Interviewer: The target is a polyketide cyclase from an unclassified Lewinella, possibly just one domain of it, and the binder is a nanobody.

Target sequence: MKKHITTTNPISAPASEVWANLRTGEGVDKWLPPVTACRVEGNRRYCEAGEARLEETIEESNDEAMTFRYSIQKQDMMPVIDIEGTMRVEAVDANNCLLHWDVDFGVESEELFAQLEPNIKGMYAAAAAGLGELALA

Starting design: QVQLVESGGGLVQAGGSLRLSCTASGRVSKPRKAAWFRQAPGKEREFLATVLGKSGVTYYMDSVKGRFTISRDKGKNTVYLQMDSLKPEDTAVYYCTAVVLGPDPESYWGQGTQVTVSS

This is the structural model for those sequences.
């Protein structure tokens, strides 16, 4: 069954500095909690989370909208499929922004989704904190 | 080169507690984040918890949330995993890892420490 998660997390850093760390798709391991390695080759992104592997496609990086879209063709971290994500940075003021992170995926059951949803939201909140730290470094 | 050394593993009864330590040696810049993984017999390593280097923000997998606490020692290159309310299914080799920022950021892994929880 297809599910959608919408998150919004505040970041105490300028929107442009947060976006600078997102726009290329590189460096995910610097801010996303489970990821331990990340490399980009063209429009393909390859991440590791311990022994788990993620293979992704960078679908869009729009500097004017500060919007980054990706899809995941292969991953063995979570029991989900057909992952598509959208990250958008929205300025609030000169030193603060919002990270909007939406994800769509297939999952086998409502029970499994109920177990995964809080974990995913928590991971995205921690990732937003990591991006803020990186943006201010 | 950074070396990570885990310690504090051992045998404990179900319901008990252990505190694992992960100490970095060698030349160490400030790690960006540190994490604990574990590998149970016949399974692949799984992520447990992370702590960010500057903010101290933490993130836990649901299987250990509320029972395990990751933390850092201020002014030292040591990361801890406090494990409470241990269950037999927590039996595993526990590994620490760190990501160090630089031109080519790399993950570093310890050699692991055995934790065995008896019923």
């Amino acid at each position: 069954m297809k599910k959608h998660i919408t998150t919004t997390n505040p970041i105490s850093a300028p929107a442009s500095e947060v976006w600078a760390n997102l726009r290329t798709g590189e460096g995910v391991d610097k801010w996303l909690p489970p990821v331990t390695a990340c490399r980009v080759e063209g429009n393909r992104r390859y991440c590791e989370a311990g022994e788990a592997r993620l293979e992704e496609t960078i679908e869009e990086s729009n500097d004017e909208a500060m919007t980054f879209r990706y899809s995941i063709q292969k991953q063995d971290m979570m029991p989900v499929i057909d992952i598509e994500g959208t990250m958008r940075v929205e300025a609030v003021d000169a030193n603060n922004c919002l990270l909007h992170w939406d994800v769509d995926f297939g999952v086998e059951s409502e029970e499994l989704f109920a177990q995964l949803e809080p974990n995913i939201k928590g991971m995205y909140a921690a990732a937003a904190a990591g991006l803020g730290e990186l943006a201010l470094a | 080169q950074v070396q990570l050394v885990e310690s504090g593993g051992g045998l404990v009864q179900a319901g008990g507690s252990l505190r694992l330590s992960c100490t970095a040696s060698g030349r160490v810049s400030k790690p960006r984040k540190a994490a604990w993984f574990r590998q149970a017999p016949g399974k692949e390593r799984e992520f447990l918890a992370t702590v960010l280097g500057k903010s101290g923000v933490t993130y836990y997998m649901d299987s250990v949330k509320g029972r395990f606490t990751i933390s850092r020692d201020k002014g030292k290159n040591t990361v801890y995993l406090q494990m409470d309310s241990l269950k037999p299914e927590d039996t595993a080799v526990y590994y620490c890892t760190a990501v160090v920022l630089g031109p080519d950021p790399e993950s570093y892994w310890g050699q692991g420490t055995q934790v065995t929880v008896s019923s």

With residues numbered sequentially along each chain, not by an antibody scheme, how does this design sit?

Designer: The structures and binding effects here may be plausible, but all are computed and none measured. CDR2 lies along the target's helix from N119 to L134. In CDR1, R32 forms a salt bridge with target E133, and K33 hydrogen-bonds to the backbone of the target's L32–V35 loop. Framework F47 covers target P33 and P34, while F37, R45 and W109 meet target T36 and A49–E51. CDR3 reaches target K30 and T36.

Interviewer: The first trial is Y59R, in CDR2. What does the tyrosine touch?

Designer: It rests on target P33, G122, M123 and A126 and hydrogen-bonds to N119. The substitution is predicted to weaken binding greatly, so we keep the starting design. No reliable placement emerges for the variant. A flexible, charged chain probably replaces a flat ring poorly on this mostly nonpolar patch.

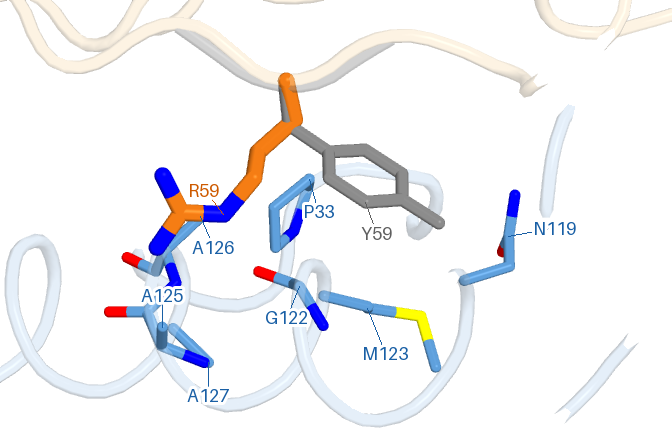
Y59R laid onto the earlier design's pose near target P33, N119, G122, M123 and A126, with the old side chain gray, the new one orange and target residues blue. Throughout, dashed lines are the polar contacts of just the one model drawn; some don't hold up in repeat predictions, and the text doesn't count them.

Interviewer: What about Y59W with K54L?

Designer: Besides Y59, this changes CDR2's K54, which leans on target E133 and makes a backbone hydrogen bond to it. The pair is predicted to weaken binding and is dropped. The pose is again uncertain. Tryptophan may be too bulky, but either substitution could be responsible.

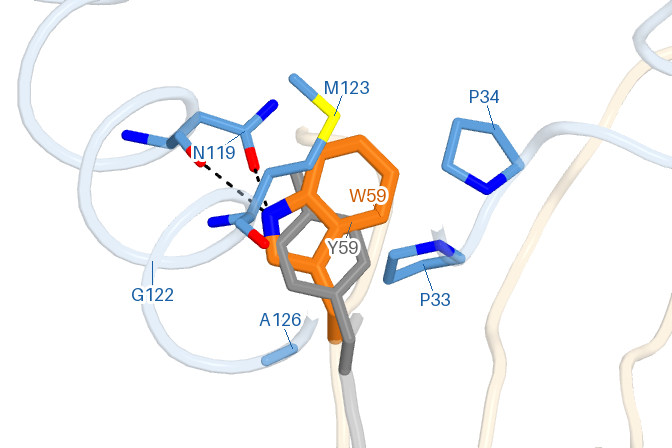
Y59W beside target P33, P34, N119, G122, M123 and A126.

Interviewer: And L52F, also in CDR2?

Designer: The leucine lies against target A129 and G130. Phenylalanine is predicted to strengthen binding greatly, giving the best design so far. It keeps G130 and reaches target W31, P33 and A126. Glycine and alanine leave room on a helix face, and the ring plausibly fills it while bridging to the neighbouring loop. Elsewhere, binder R45 gains a salt bridge with target E51, and L101 leaves target K30.

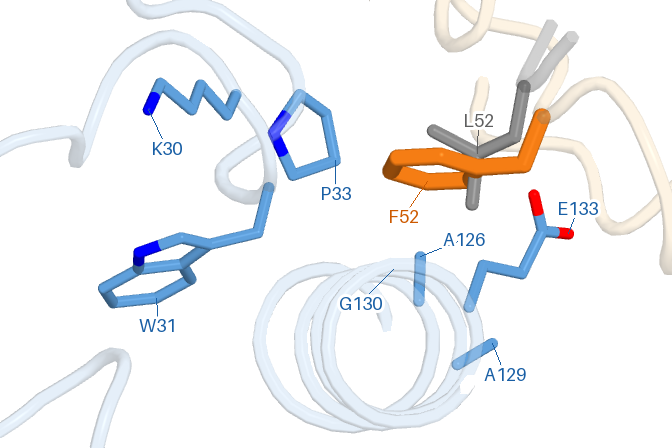
L52F among target W31, P33, A126, A129 and G130.

Interviewer: From there, what happens with F52W and R32E?

Designer: F52 has the contacts just described, while R32 now only grazes target E133 and A137. Together the substitutions are predicted to weaken binding greatly, and neither stays. Tryptophan retains the ring's contacts, adds target K30 and hydrogen-bonds to the A126 backbone. The glutamate, however, sits near target E133. Charge repulsion is a likely cost, though the larger ring could contribute.

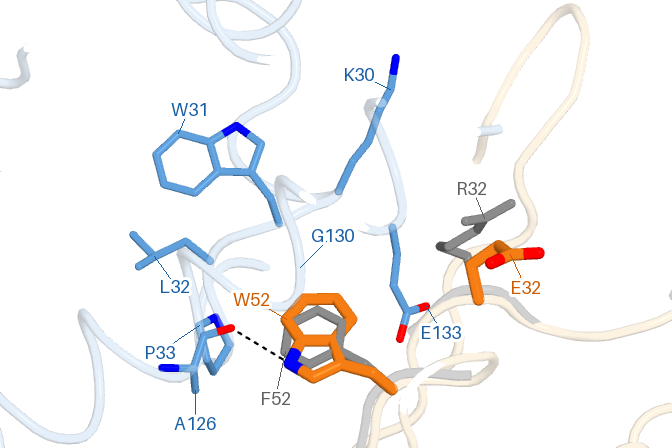
F52W and R32E with target K30, W31, P33, A126, G130 and E133.

Interviewer: How about R32Q with V99M?

Designer: R32 has that same marginal contact, and V99 in CDR3 touches target K30. This combination is predicted to strengthen binding and becomes the best design so far. Glutamine hydrogen-bonds to the backbone of target K30 and G130 and lies against K30 and L134. Methionine reaches target D29 as well as K30, and binder K33 and L101 also settle against that lysine. A closer fit around it may explain the gain, but I can't divide the credit.

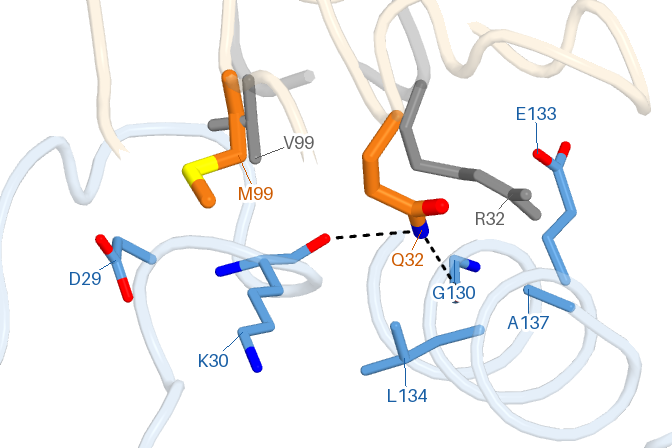
R32Q and V99M near target D29, K30, G130 and L134.

Interviewer: Next come T50R and L101Y. Where are they?

Designer: T50, in CDR2, touches target P33 and hydrogen-bonds to its backbone. L101, in CDR3, contacts target K30 and L134. The pair is predicted to weaken binding greatly and is discarded. The variant has no dependable pose. Arginine might crowd the proline loop, although the tyrosine could also be at fault.

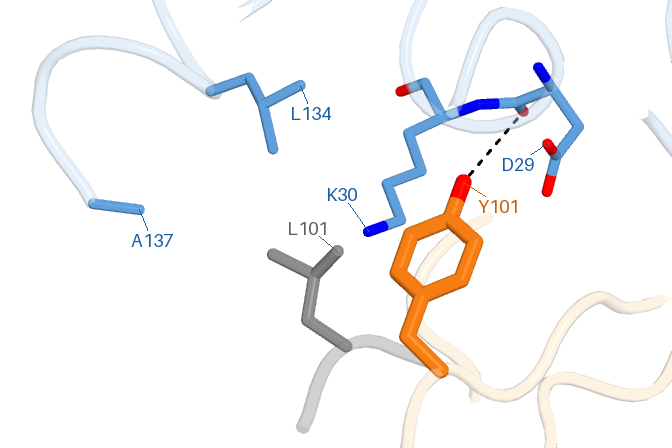
L101Y near target D29, K30, L134 and A137.

Interviewer: What does S107F do in CDR3?

Designer: The serine touches target T36 and hydrogen-bonds to its backbone. Phenylalanine is predicted to weaken binding, so serine stays. The ring meets target D29 and T36, but the hydrogen bond goes, and binder Q32 and K33 lose packing against target K30. The bulk may shift the nanobody.

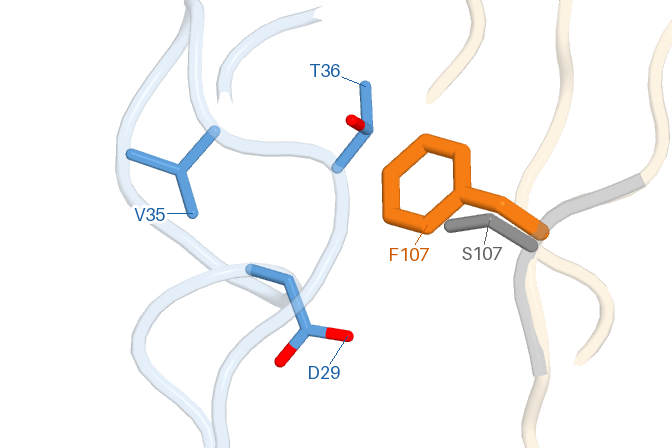
S107F beside target D29, V35 and T36.

Interviewer: And Q32L with M99L?

Designer: Q32 has its hydrogen bonds to target K30 and G130, and M99 covers target D29 and K30. The two leucines are predicted to weaken binding and aren't kept. Position 99 retains its partners, while position 32 touches target K30 and E133 without hydrogen bonds. Binder R45 also loses its salt bridge. Either substitution might loosen the fit.

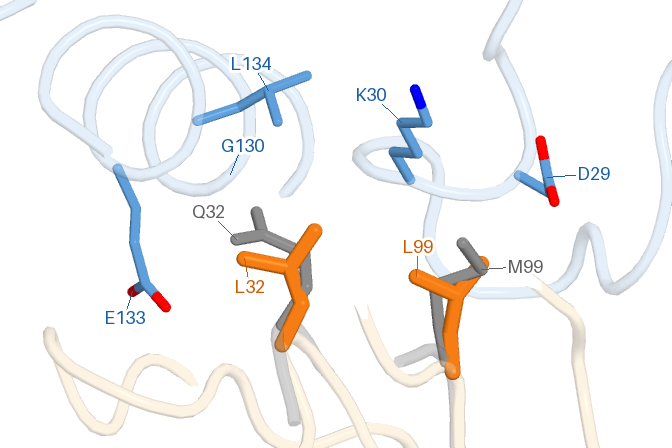
Q32L and M99L with target D29, K30, G130, E133 and L134.

Interviewer: What about S107Y?

Designer: It replaces the same serine at target T36. It too is predicted to weaken binding, and is set aside. Tyrosine hydrogen-bonds to the backbone of target D29 and V35, yet Q32 and K33 lose the same packing as with phenylalanine, and binder E44 ends up near the acidic target E51 and D76. A large ring here seems to disturb the wider interface, even when it makes hydrogen bonds.

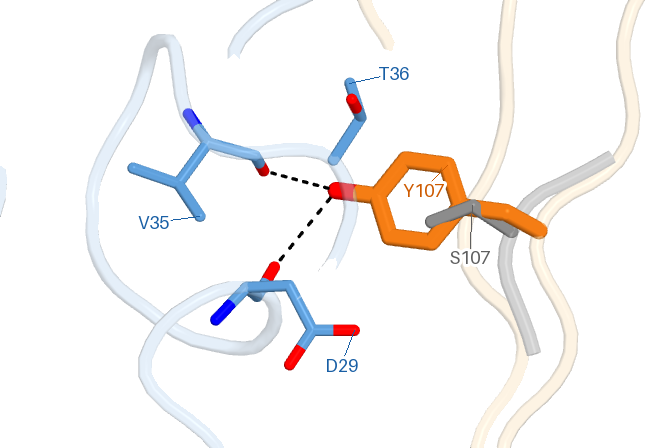
S107Y beside target D29, V35 and T36.

Interviewer: Then T58A with P105V?

Designer: T58, in CDR2, just brushes target A126, and P105, in CDR3, rests on target K30. The prediction is weaker binding, so both originals remain. Alanine has no lasting contact, and valine still touches target K30, though binder K33 no longer does. Proline may help hold the loop's shape, but this trial doesn't isolate it.

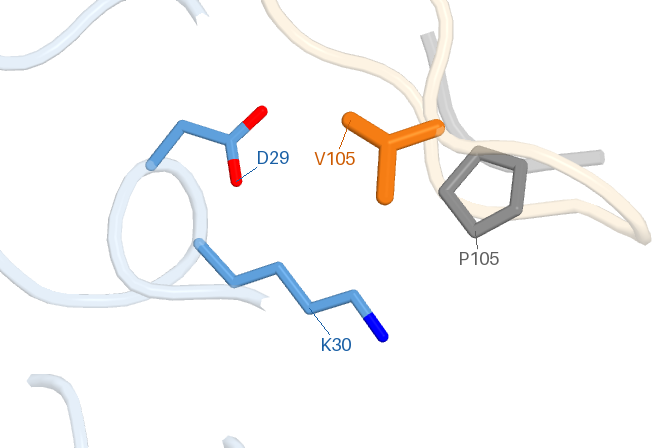
P105V near target D29 and K30.

Interviewer: What if F52L restores the original leucine?

Designer: The ring currently touches target W31, P33 and G130. Binding is predicted to stay about the same, and phenylalanine is retained. Leucine lies on target A129, G130 and E133. Given the earlier large gain, the ring's advantage may depend on its neighbours, since positions 32 and 99 have changed. The contacts don't settle it.

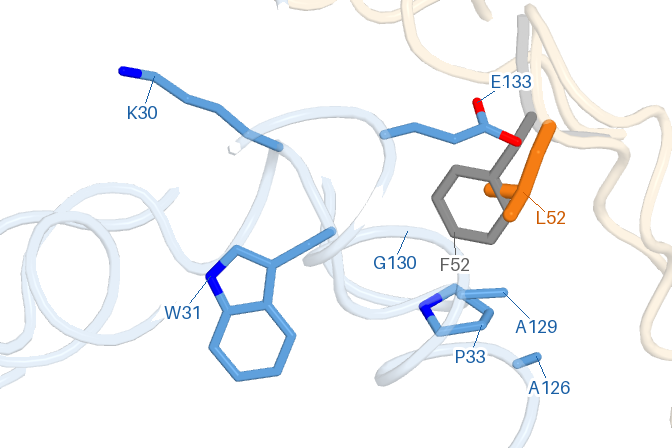
F52L among target W31, P33, A129, G130 and E133.

Interviewer: And G53W, next door?

Designer: The glycine hardly reaches target E133. Tryptophan is predicted to strengthen binding, making this the best design so far. It also only skims E133, and binder Y59 loses contact with target A126, so the contacts don't explain the gain. An effect on CDR2's shape is possible, but that is a guess.

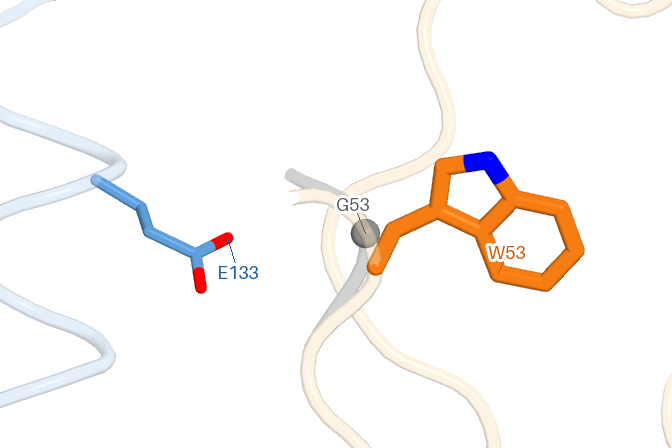
G53W near target E133.

Interviewer: How does Q32L fare alone?

Designer: Glutamine still hydrogen-bonds to target K30 and G130 and contacts K30 and L134. The substitution is predicted to leave binding essentially unchanged, so Q32 stays. Leucine keeps the packing, and binder E106 gains a salt bridge with target K30. The hydrogen bonds therefore look dispensable. That casts suspicion on M99L in the earlier pair, although that design lacked W53.

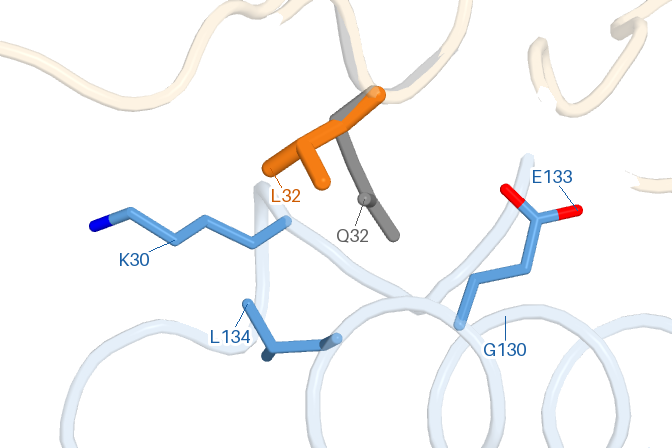
Q32L with target K30, G130, E133 and L134.

Interviewer: What about Y59F?

Designer: The tyrosine sits on target P33, G122 and M123 and hydrogen-bonds to the N119 backbone. Little change in binding is predicted, and we keep tyrosine. Phenylalanine covers the same patch plus A126, while binder Y60 and D62 pick up contacts with target N119. The ring apparently matters more than its hydroxyl.

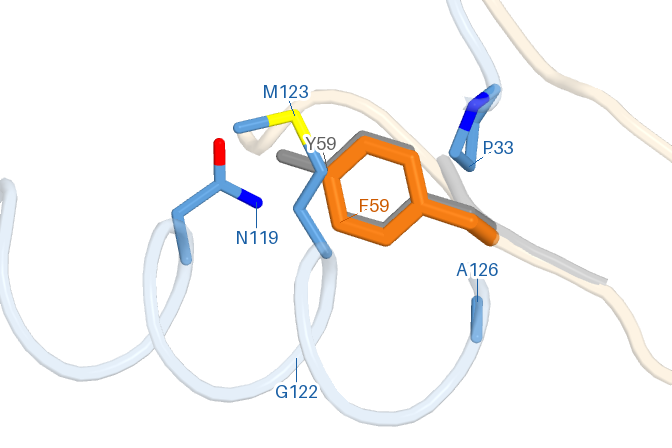
Y59F against target P33, N119, G122, M123 and A126.

Interviewer: And F52H?

Designer: In this design, F52 touches target W31, P33, A126 and G130. Histidine is predicted to weaken binding and isn't adopted. It hydrogen-bonds to the A126 backbone but packs only against W31 and G130. Since leucine is tolerated, the likely problem is polarity in a nonpolar hollow.

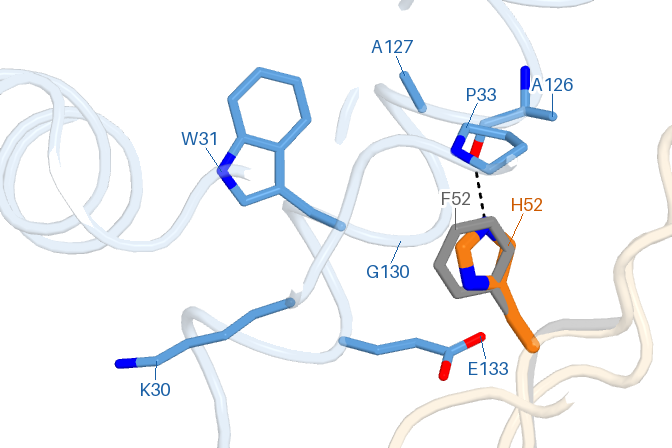
F52H among target W31, P33, A126 and G130.

Interviewer: What about the binder's own K30R, with L101Y?

Designer: That CDR1 lysine scarcely meets target A137, while L101 contacts target K30 and L134. The pair is predicted to weaken binding, so neither is carried forward. Arginine finds no stable partner. Tyrosine trades target K30 for A137, and binder Q32 loses its hold on target G130 and L134. The ring may crowd Q32, but L101Y is never tried alone.

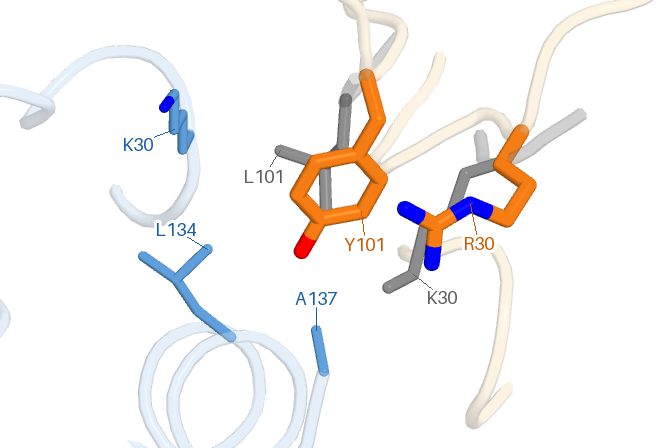
L101Y and binder K30R near target K30, L134 and A137.

Interviewer: And K54I?

Designer: K54 rests on target E133 and makes a backbone hydrogen bond to it. Predicted binding is about the same, so lysine stays. Isoleucine preserves both interactions, suggesting the positive charge is unnecessary. That points toward Y59W as the trouble in the earlier pair with K54L, without proving it.

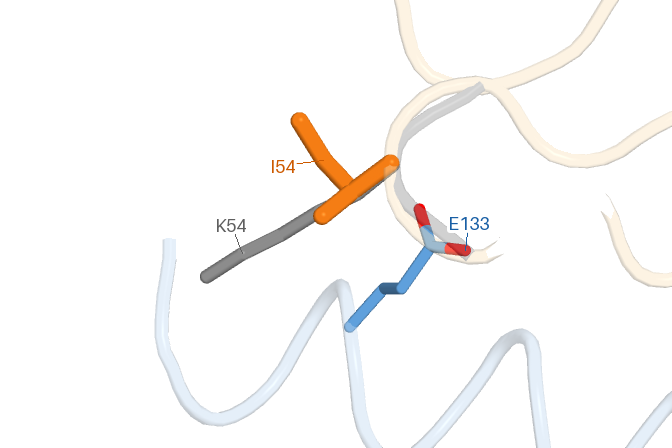
K54I beside target E133.

Interviewer: Which design comes out best overall?

Designer: The one carrying R32Q, L52F, G53W and V99M. It is predicted to bind far more strongly than the start, and its modelled interface is confident.

Final design: QVQLVESGGGLVQAGGSLRLSCTASGRVSKPQKAAWFRQAPGKEREFLATVFWKSGVTYYMDSVKGRFTISRDKGKNTVYLQMDSLKPEDTAVYYCTAMVLGPDPESYWGQGTQVTVSS

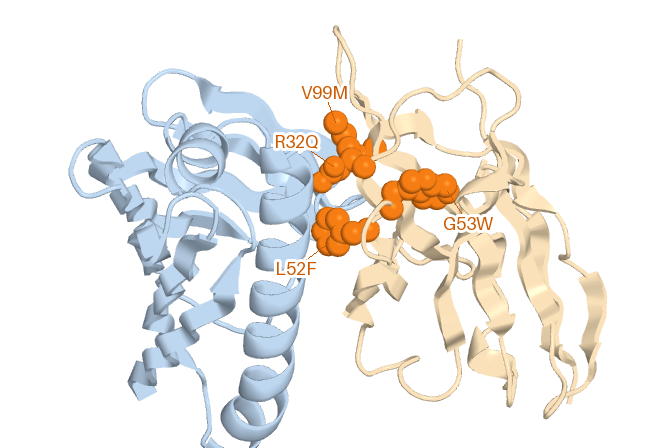
The whole final complex, with the target pale blue, the binder pale orange and the side chains that differ from the start as orange spheres.

Interviewer: So what does this target want from a binder?

Designer: The predictions favor nonpolar cover between the target's P33 loop and its G122–G130 helix face: phenylalanine at binder position 52, though leucine suffices in one later design, and tyrosine or phenylalanine at 59. Around target D29, K30 and L134, they favor glutamine or leucine at 32 alongside M99, with L101 and P105 retained. They prefer a small serine at 107 against target T36, and tryptophan over glycine at 53 for unclear reasons. Position 54 accepts lysine or isoleucine. Binder K33 and T50 hydrogen-bond to the proline loop, S55 to target E133, and framework F37, F47, R45 and W109 extend the interface, though their individual importance is untested.

The predictions disfavor arginine at 59, histidine at 52 and large rings at 107. From paired substitutions only, they also warn against an acid at 32, arginine at 50, tryptophan at 52 or 59, and tyrosine at 101. A new hydrogen bond does not appear to make up for disturbed packing nearby.